Q: What surface does this minibinder cover? Its target is an LTD domain-containing protein.

Target: MRIRTAAPIALAAATALAGSLLATAAPASAAAHQGGLHFGAVQFDGPGKDDRSKKSLNAEWVNIHNNSKKKVQLKGFKVKDDTGYTYTFGSYTIGAGKTVKVRTGKGKNVSGTVHWNRGSYVWNNTGDKARLIKPNGKLQDSCSWGKSTKANKGAKNCH

Starting binder: QIIKMSEDEVSRHFPSDPAALLKLLERQLEEAKKVKTPRAKKLARKAERHMAEAQAAQREAQRQGGKPSDSAKRDLEFNMGKVNFLLQQIAQ

Modelled complex:
Amino acid sequence: MRIRTAAPIALAAATALAGSLLATAAPASAAAHQGGLHFGAVQFDGPGKDDRSKKSLNAEWVNIHNNSKKKVQLKGFKVKDDTGYTYTFGSYTIGAGKTVKVRTGKGKNVSGTVHWNRGSYVWNNTGDKARLIKPNGKLQDSCSWGKSTKANKGAKNCH
Amino acid sequence: QIIKMSEDEVSRHFPSDPAALLKLLERQLEEAKKVKTPRAKKLARKAERHMAEAQAAQREAQRQGGKPSDSAKRDLEFNMGKVNFLLQQIAQ
């Protein structure tokens, strides 16, 4: 009489806990900004000499794009770096489908370009995060980058 | 105690003695880390990152010898400015 052996079935419980928290926080927010105000191209490490000249300071900038069908009044919107340096928009109406560039240095504001009027740089070449903050203090959009390299030329296409 | 410096004051002092300013900011950061509120701890962690970048830029400038690159000088001055800003936020 031969005894039959039954192999035990081990239940592999893979608990993939909420690592999705990281995935849902970033990707969903980035995708949603396609339909409204969002960061566009960023030049966080401007070309040329790092000599704090007006030219050098204004060679770093961030673009804000209005990807909606309506003009938007930007008064009270803020652009912040990760440290807390803050640009606050005065009265500026950004048309549907239009872009405004926020340059770091000094200059006259014109259609499509505003100036932070700083005497020093804002955006870290080694990594930073830009935040666009609504007048009510809520986050509208964010964009992060790493180190400036030959490949990226100190630039990021956020969205 | 934390010495209050405006951004303009920091910019004026960087060219004359960046190493002395860095040491001052190191001491001020150690004082600021004694403030144990959650807000102060968060700001101090950010300041420590910029301090590390400033210290790395100083080492790179020293490695470059008698003619440090504009990039190394920029990184040093820039990160010291951010440390000072964060220290002022802690001191408020």
């Amino acid at each position: 009489m031969r005894i039959r052996t039954a192999a035990p079935i081990a239940l592999a419980a893979a608990t993939a806990l909420a690592g999705s928290l990281l995935a849902t926080a970033a990707p969903a927010s980035a995708a949603a900004h396609q339909g409204g105000l969002h960061f566009g191209a960023v030049q966080f490490d401007g070309p040329g000499k790092d000599d704090r000249s007006k030219k050098s300071l204004n060679a770093e900038w961030v673009n804000i794009h209005n990807n909606s069908k309506k003009k938007v009044q930007l008064k009270g919107f803020k652009v912040k770096d990760d440290t807390g340096y803050t640009y606050t928009f005065g009265s500026y109406t950004i048309g549907a489908g239009k872009t405004v560039k926020v340059r770091t240095g000094k200059g006259k504001n014109v259609s499509g370009t505003v100036h932070w009027n700083r005497g020093s740089y804002v955006w870290n070449n080694t990594g930073d995060k830009a935040r666009l903050i609504k007048p009510n203090g809520k986050l509208q959009d964010s964009c992060s980058w790493g180190k400036s390299t030959k490949a990226n030329k100190g630039a990021k296409n956020c969205h | 105690q934390i010495i209050k410096m405006s951004e303009d004051e920091v910019s004026r002092h960087f060219p004359s003695d960046p190493a002395a300013l860095l040491k001052l900011l190191e001491r001020q950061l150690e004082e600021a880390k004694k403030v144990k509120t959650p807000r102060a701890k968060k700001l101090a962690r950010k300041a420590e990152r910029h301090m590390a970048e400033a210290q790395a830029a100083q080492r790179e400038a020293q490695r470059q010898g008698g003619k440090p690159s504009d990039s190394a000088k920029r990184d040093l001055e820039f990160n010291m400015g951010k440390v000072n800003f964060l220290l002022q936020q802690i001191a408020q």

A: It covers a patch of loops and nearby strands, rich in acidic residues and including the target's R52, Y85 and Y121. The binder's fourth helix lies across it, with further contacts from helices 1 and 3. All structures and outcomes here are computed, so experiments might show something different.

Q: Is binding impaired by K82R?

A: Yes, it is predicted to be severely impaired. Binder K82, on helix 4, forms salt bridges with target D81 and D128, rests against T83 and Y85, and hydrogen-bonds to N124 and the V122 backbone. With arginine, no reliable bound arrangement emerges. The charge is unchanged, so the broader guanidinium group probably fits this site poorly.

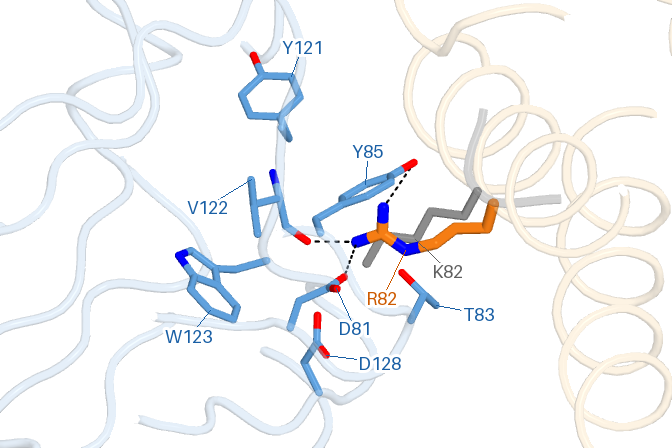
K82R is shown among target residues including D81, Y85 and D128, with the old side chain gray, the new one orange and the target's residues blue. Each close-up shows one of several predicted models, with close polar atoms joined by dashes; some don't hold up in repeat predictions, and the text doesn't count them.

Q: Where does E53D belong: stronger binder, weaker binder, or no change?

A: Essentially no predicted change. Either acid at this helix 3 position only grazes target T126. Elsewhere, binder R49 and H50 lose their links to target D82 and T83, and binder K82 swaps a hydrogen bond from target N124 to T83, at no apparent net cost. The substitution is not kept.

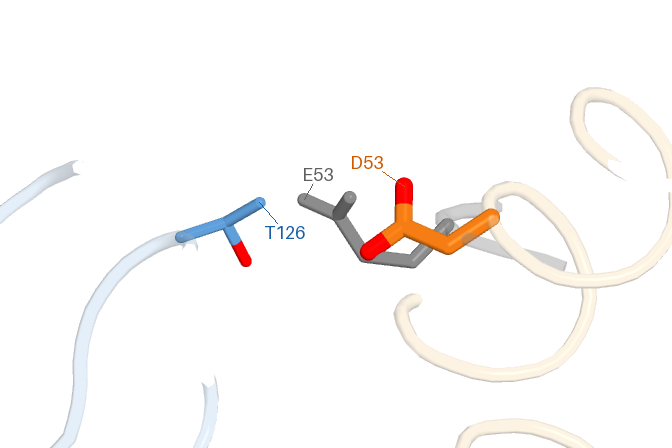
E53D is shown beside target T126.

Q: How does L86D fare against the current lead?

A: It fares far worse in the prediction. Binder L86, on helix 4, sits against target T83, while the aspartate variant cannot be placed with confidence. Replacing a nonpolar contact with a charge that prefers water is probably costly, especially near the target's own acids.

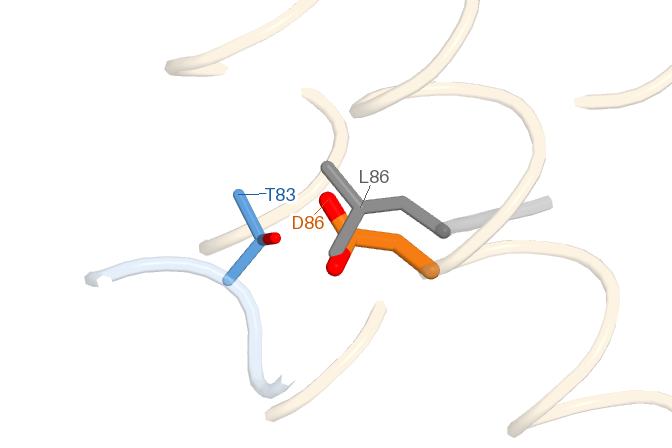
L86D is shown beside target T83.

Q: Is the effect of D75H on affinity enhancing, neutral, or detrimental?

A: Strongly detrimental, as modelled. Binder D75, on helix 4, has no consistent partner on the target, yet the histidine variant lacks a dependable binding mode. The contacts do not explain this.

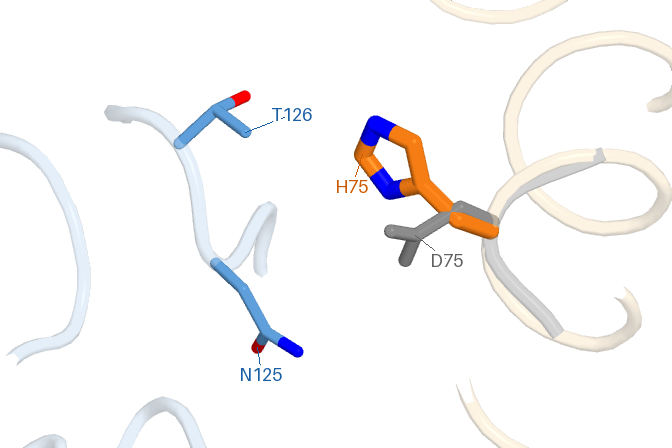
D75H is overlaid on the earlier design's pose, near target N125 and T126.

Q: Does D75T leave binding intact?

A: No, it impairs predicted binding, though less than histidine does. The binder's placement is again uncertain. Since both a bulky and a small replacement do harm, the aspartate may support the binder's own structure or charge balance.

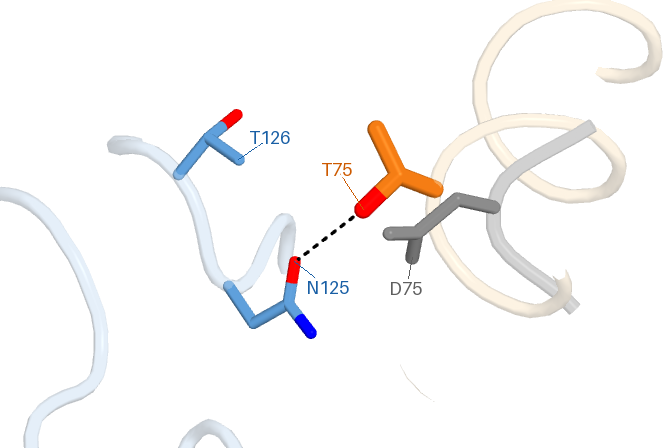
D75T is shown near target N125 and T126.

Q: Does binding suffer with R74D?

A: No, it is predicted to be preserved. Binder R74, on helix 4, forms salt bridges with target D50 and E60 and leans on D50 and Y121. Aspartate merely brushes target D50, D51 and R52, and binder H50 loses its hydrogen bond to target T83. Such tolerance is surprising; perhaps those salt bridges gain little over contact with water. The current lead keeps arginine.

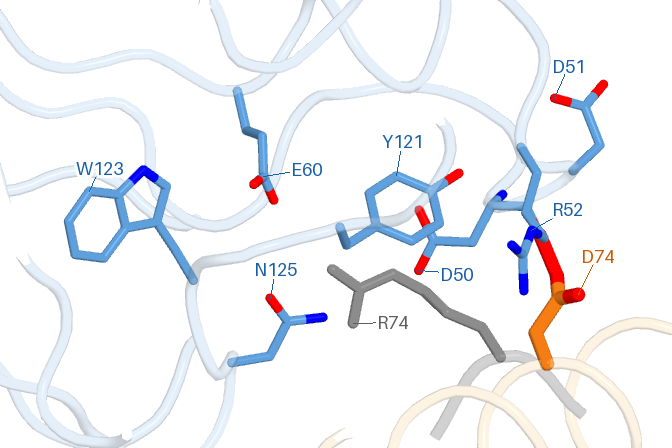
R74D is shown with target residues including D50, R52, E60 and Y121.

Q: Which bin suits E77R: stronger, weaker, or unchanged?

A: A much weaker binder, by prediction. Binder E77, on helix 4, pairs with target R52, and reversing its charge leaves no convincing complex. Two arginines facing each other would likely repel.

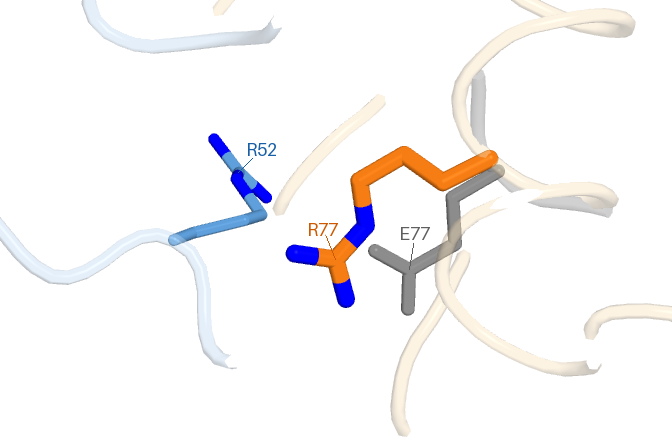
E77R is overlaid on the earlier design's pose, beside target R52.

Q: How does G81E compare with the current lead?

A: It is predicted to fare better, and becomes the current lead. Glycine at this helix 4 position scarcely reaches target Y85. Glutamate adds a salt bridge to target R52 and a hydrogen bond to S120, apparently using polar partners that glycine, with no side chain, cannot reach.

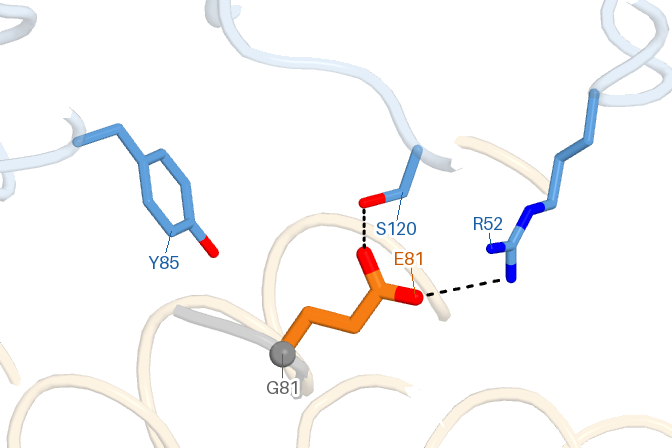
G81E is shown with target R52, Y85 and S120.

Q: How would you classify E81Q: enhancing, neutral, or detrimental?

A: Detrimental to computed affinity. Glutamine loses the links to target R52 and S120 and only skims Y85. It is nearly the same size as glutamate, which suggests that the negative charge matters more than filling space. Binder E81 stays.

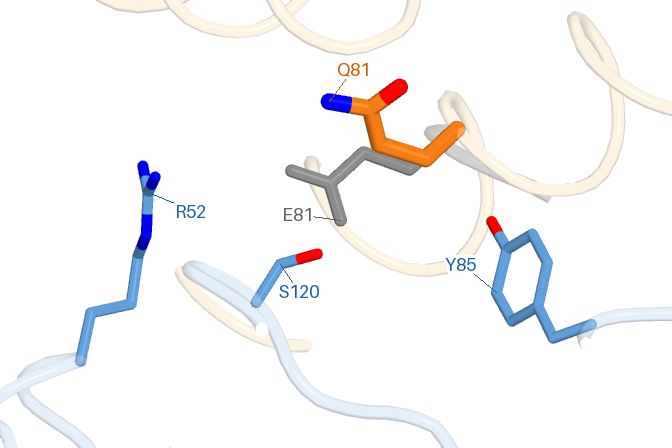
E81Q is shown with target R52, Y85 and S120.

Q: Is binding left intact by K82N?

A: No, it is expected to weaken. Asparagine still lies against target T83 and Y85 and hydrogen-bonds to T83, but gives up the salt bridges to D81 and D128 and the bond to the V122 backbone. Together with the arginine round, this suggests the site needs both a positive charge and lysine's slender reach.

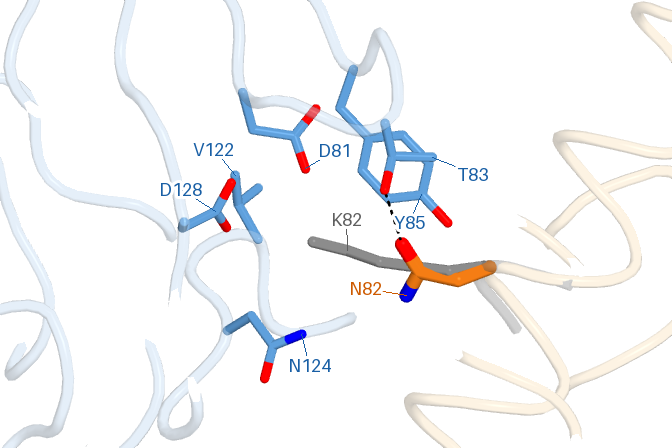
K82N is shown with target residues including D81, T83, Y85 and D128.

Q: Is binding impaired by D70F?

A: Not at all; predicted binding is enhanced, and the substitution is carried forward. Binder D70, on helix 4, makes only glancing contact with target K49 and D50. Phenylalanine settles against the target loop at K49, D50 and D51. Even charged residues offer backbone and methylene surface to a ring, and removing an acid beside two aspartates may also help.

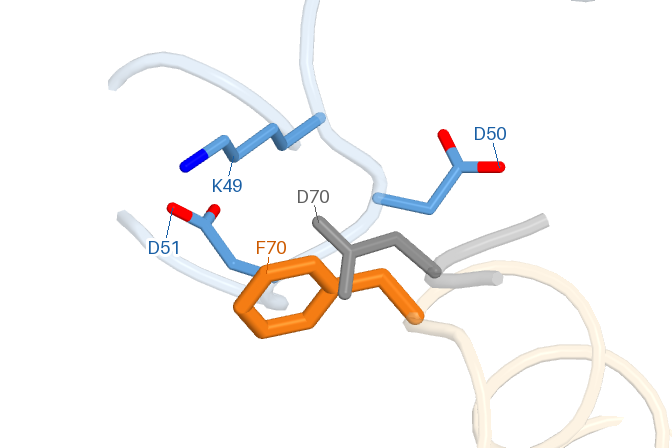
D70F is shown with target K49, D50 and D51.

Q: Does S11L sort as stronger, weaker, or no change?

A: No appreciable change is predicted. On helix 1, serine hydrogen-bonds to target R52, whereas leucine rests against it. One kind of contact seems to compensate for the other, and serine stays.

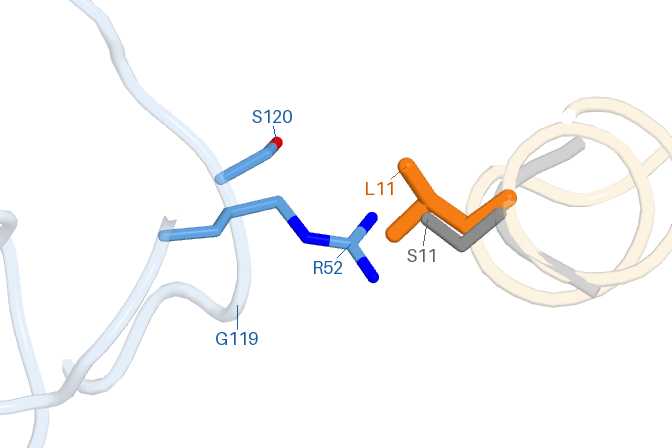
S11L is shown with target R52, G119 and S120.

Q: How does F78L fare against the current lead?

A: Far better in the prediction, so it joins the current lead. Binder F78, on helix 4, contacts target Y121, V122, W123 and N124, while leucine keeps only Y121 and N124. However, binder N79 and K82 gain hydrogen bonds to target N124, and binder R74 regains a salt bridge with target D50. The smaller side chain may let the helix seat better, bringing its neighbours to their partners.

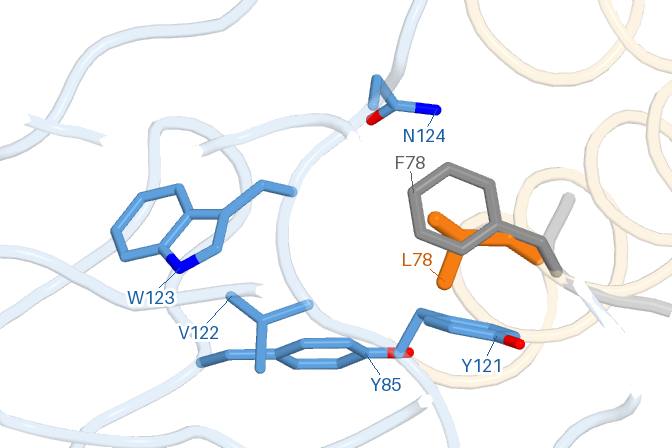
F78L is shown with target Y85, Y121, V122, W123 and N124.

Q: Would you call Q89R enhancing, neutral, or detrimental?

A: Neutral, as computed. Neither residue at this helix 4 position holds a lasting contact with the target, so the added charge appears to find no partner. Glutamine stays.

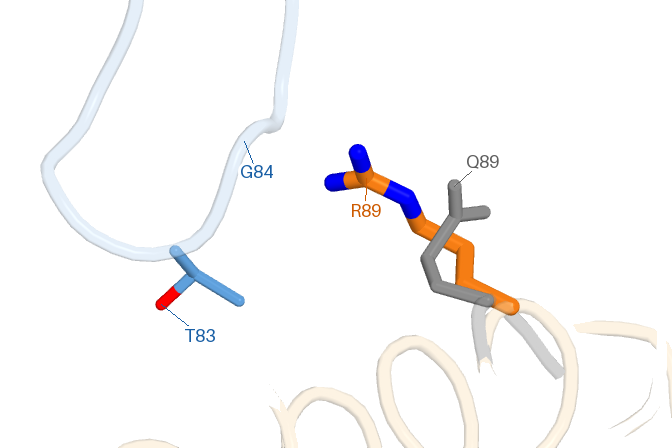
Q89R is shown near target T83 and G84.

Q: Does F14V leave binding intact?

A: Yes, predicted binding is essentially untouched. Neither side chain at this helix 1 position engages the target consistently, which probably explains the tolerance. The substitution is not adopted.

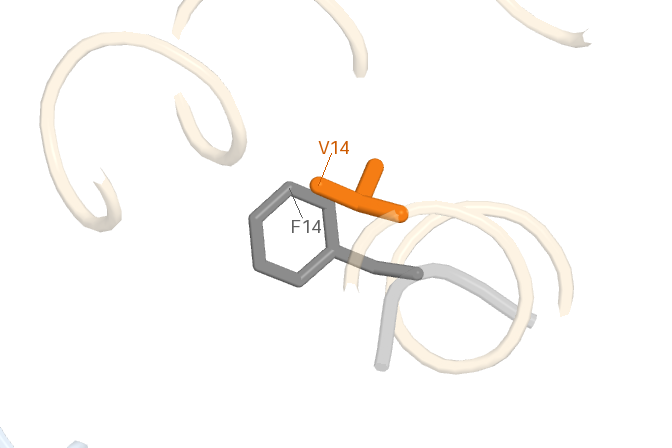
F14V is shown with no target residue close enough to be drawn.

Q: Which design comes out best overall?

A: The one carrying D70F/F78L/G81E. It is predicted to bind far better than the start, with a confidently modelled interface.

Its sequence: QIIKMSEDEVSRHFPSDPAALLKLLERQLEEAKKVKTPRAKKLARKAERHMAEAQAAQREAQRQGGKPSFSAKRDLELNMEKVNFLLQQIAQ

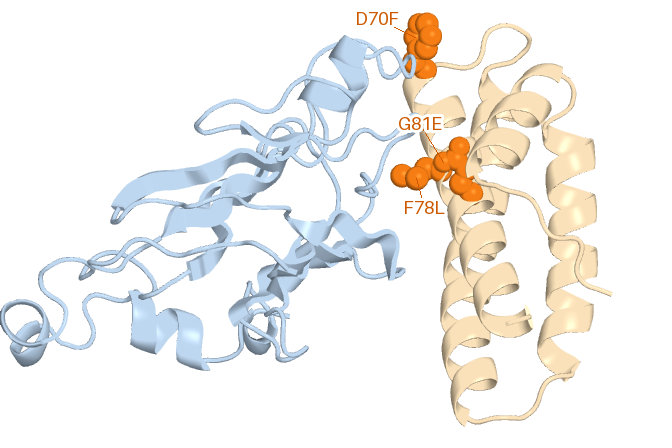
The whole final complex is shown with the target pale blue, the binder pale orange and the D70F/F78L/G81E side chains as orange spheres.

Q: What does this target want from a binder?

A: The predictions favor an interface carried by helix 4. They favor lysine at binder position 82, reaching target D81 and D128, and glutamates at binder positions 77 and 81, near target R52 and S120. In the best design, binder E77 holds the salt bridge to target R52, while binder E81 keeps only its bond to target S120.

Around these charges, they favor nonpolar side chains of suitable size: phenylalanine at binder position 70 against the target's K49 to D51 loop, leucine rather than phenylalanine at 78 against target Y121 and N124, and leucine at 86 against target T83. Binder positions 11, 14, 53, 74 and 89 each tolerate the one replacement tried, without clear gain.

On the binder, the predictions argue against arginine or asparagine at 82, reversing the charge at 77, neutralizing 81, and placing an acid at 86. They also favor keeping D75, even though it has no steady partner on the target.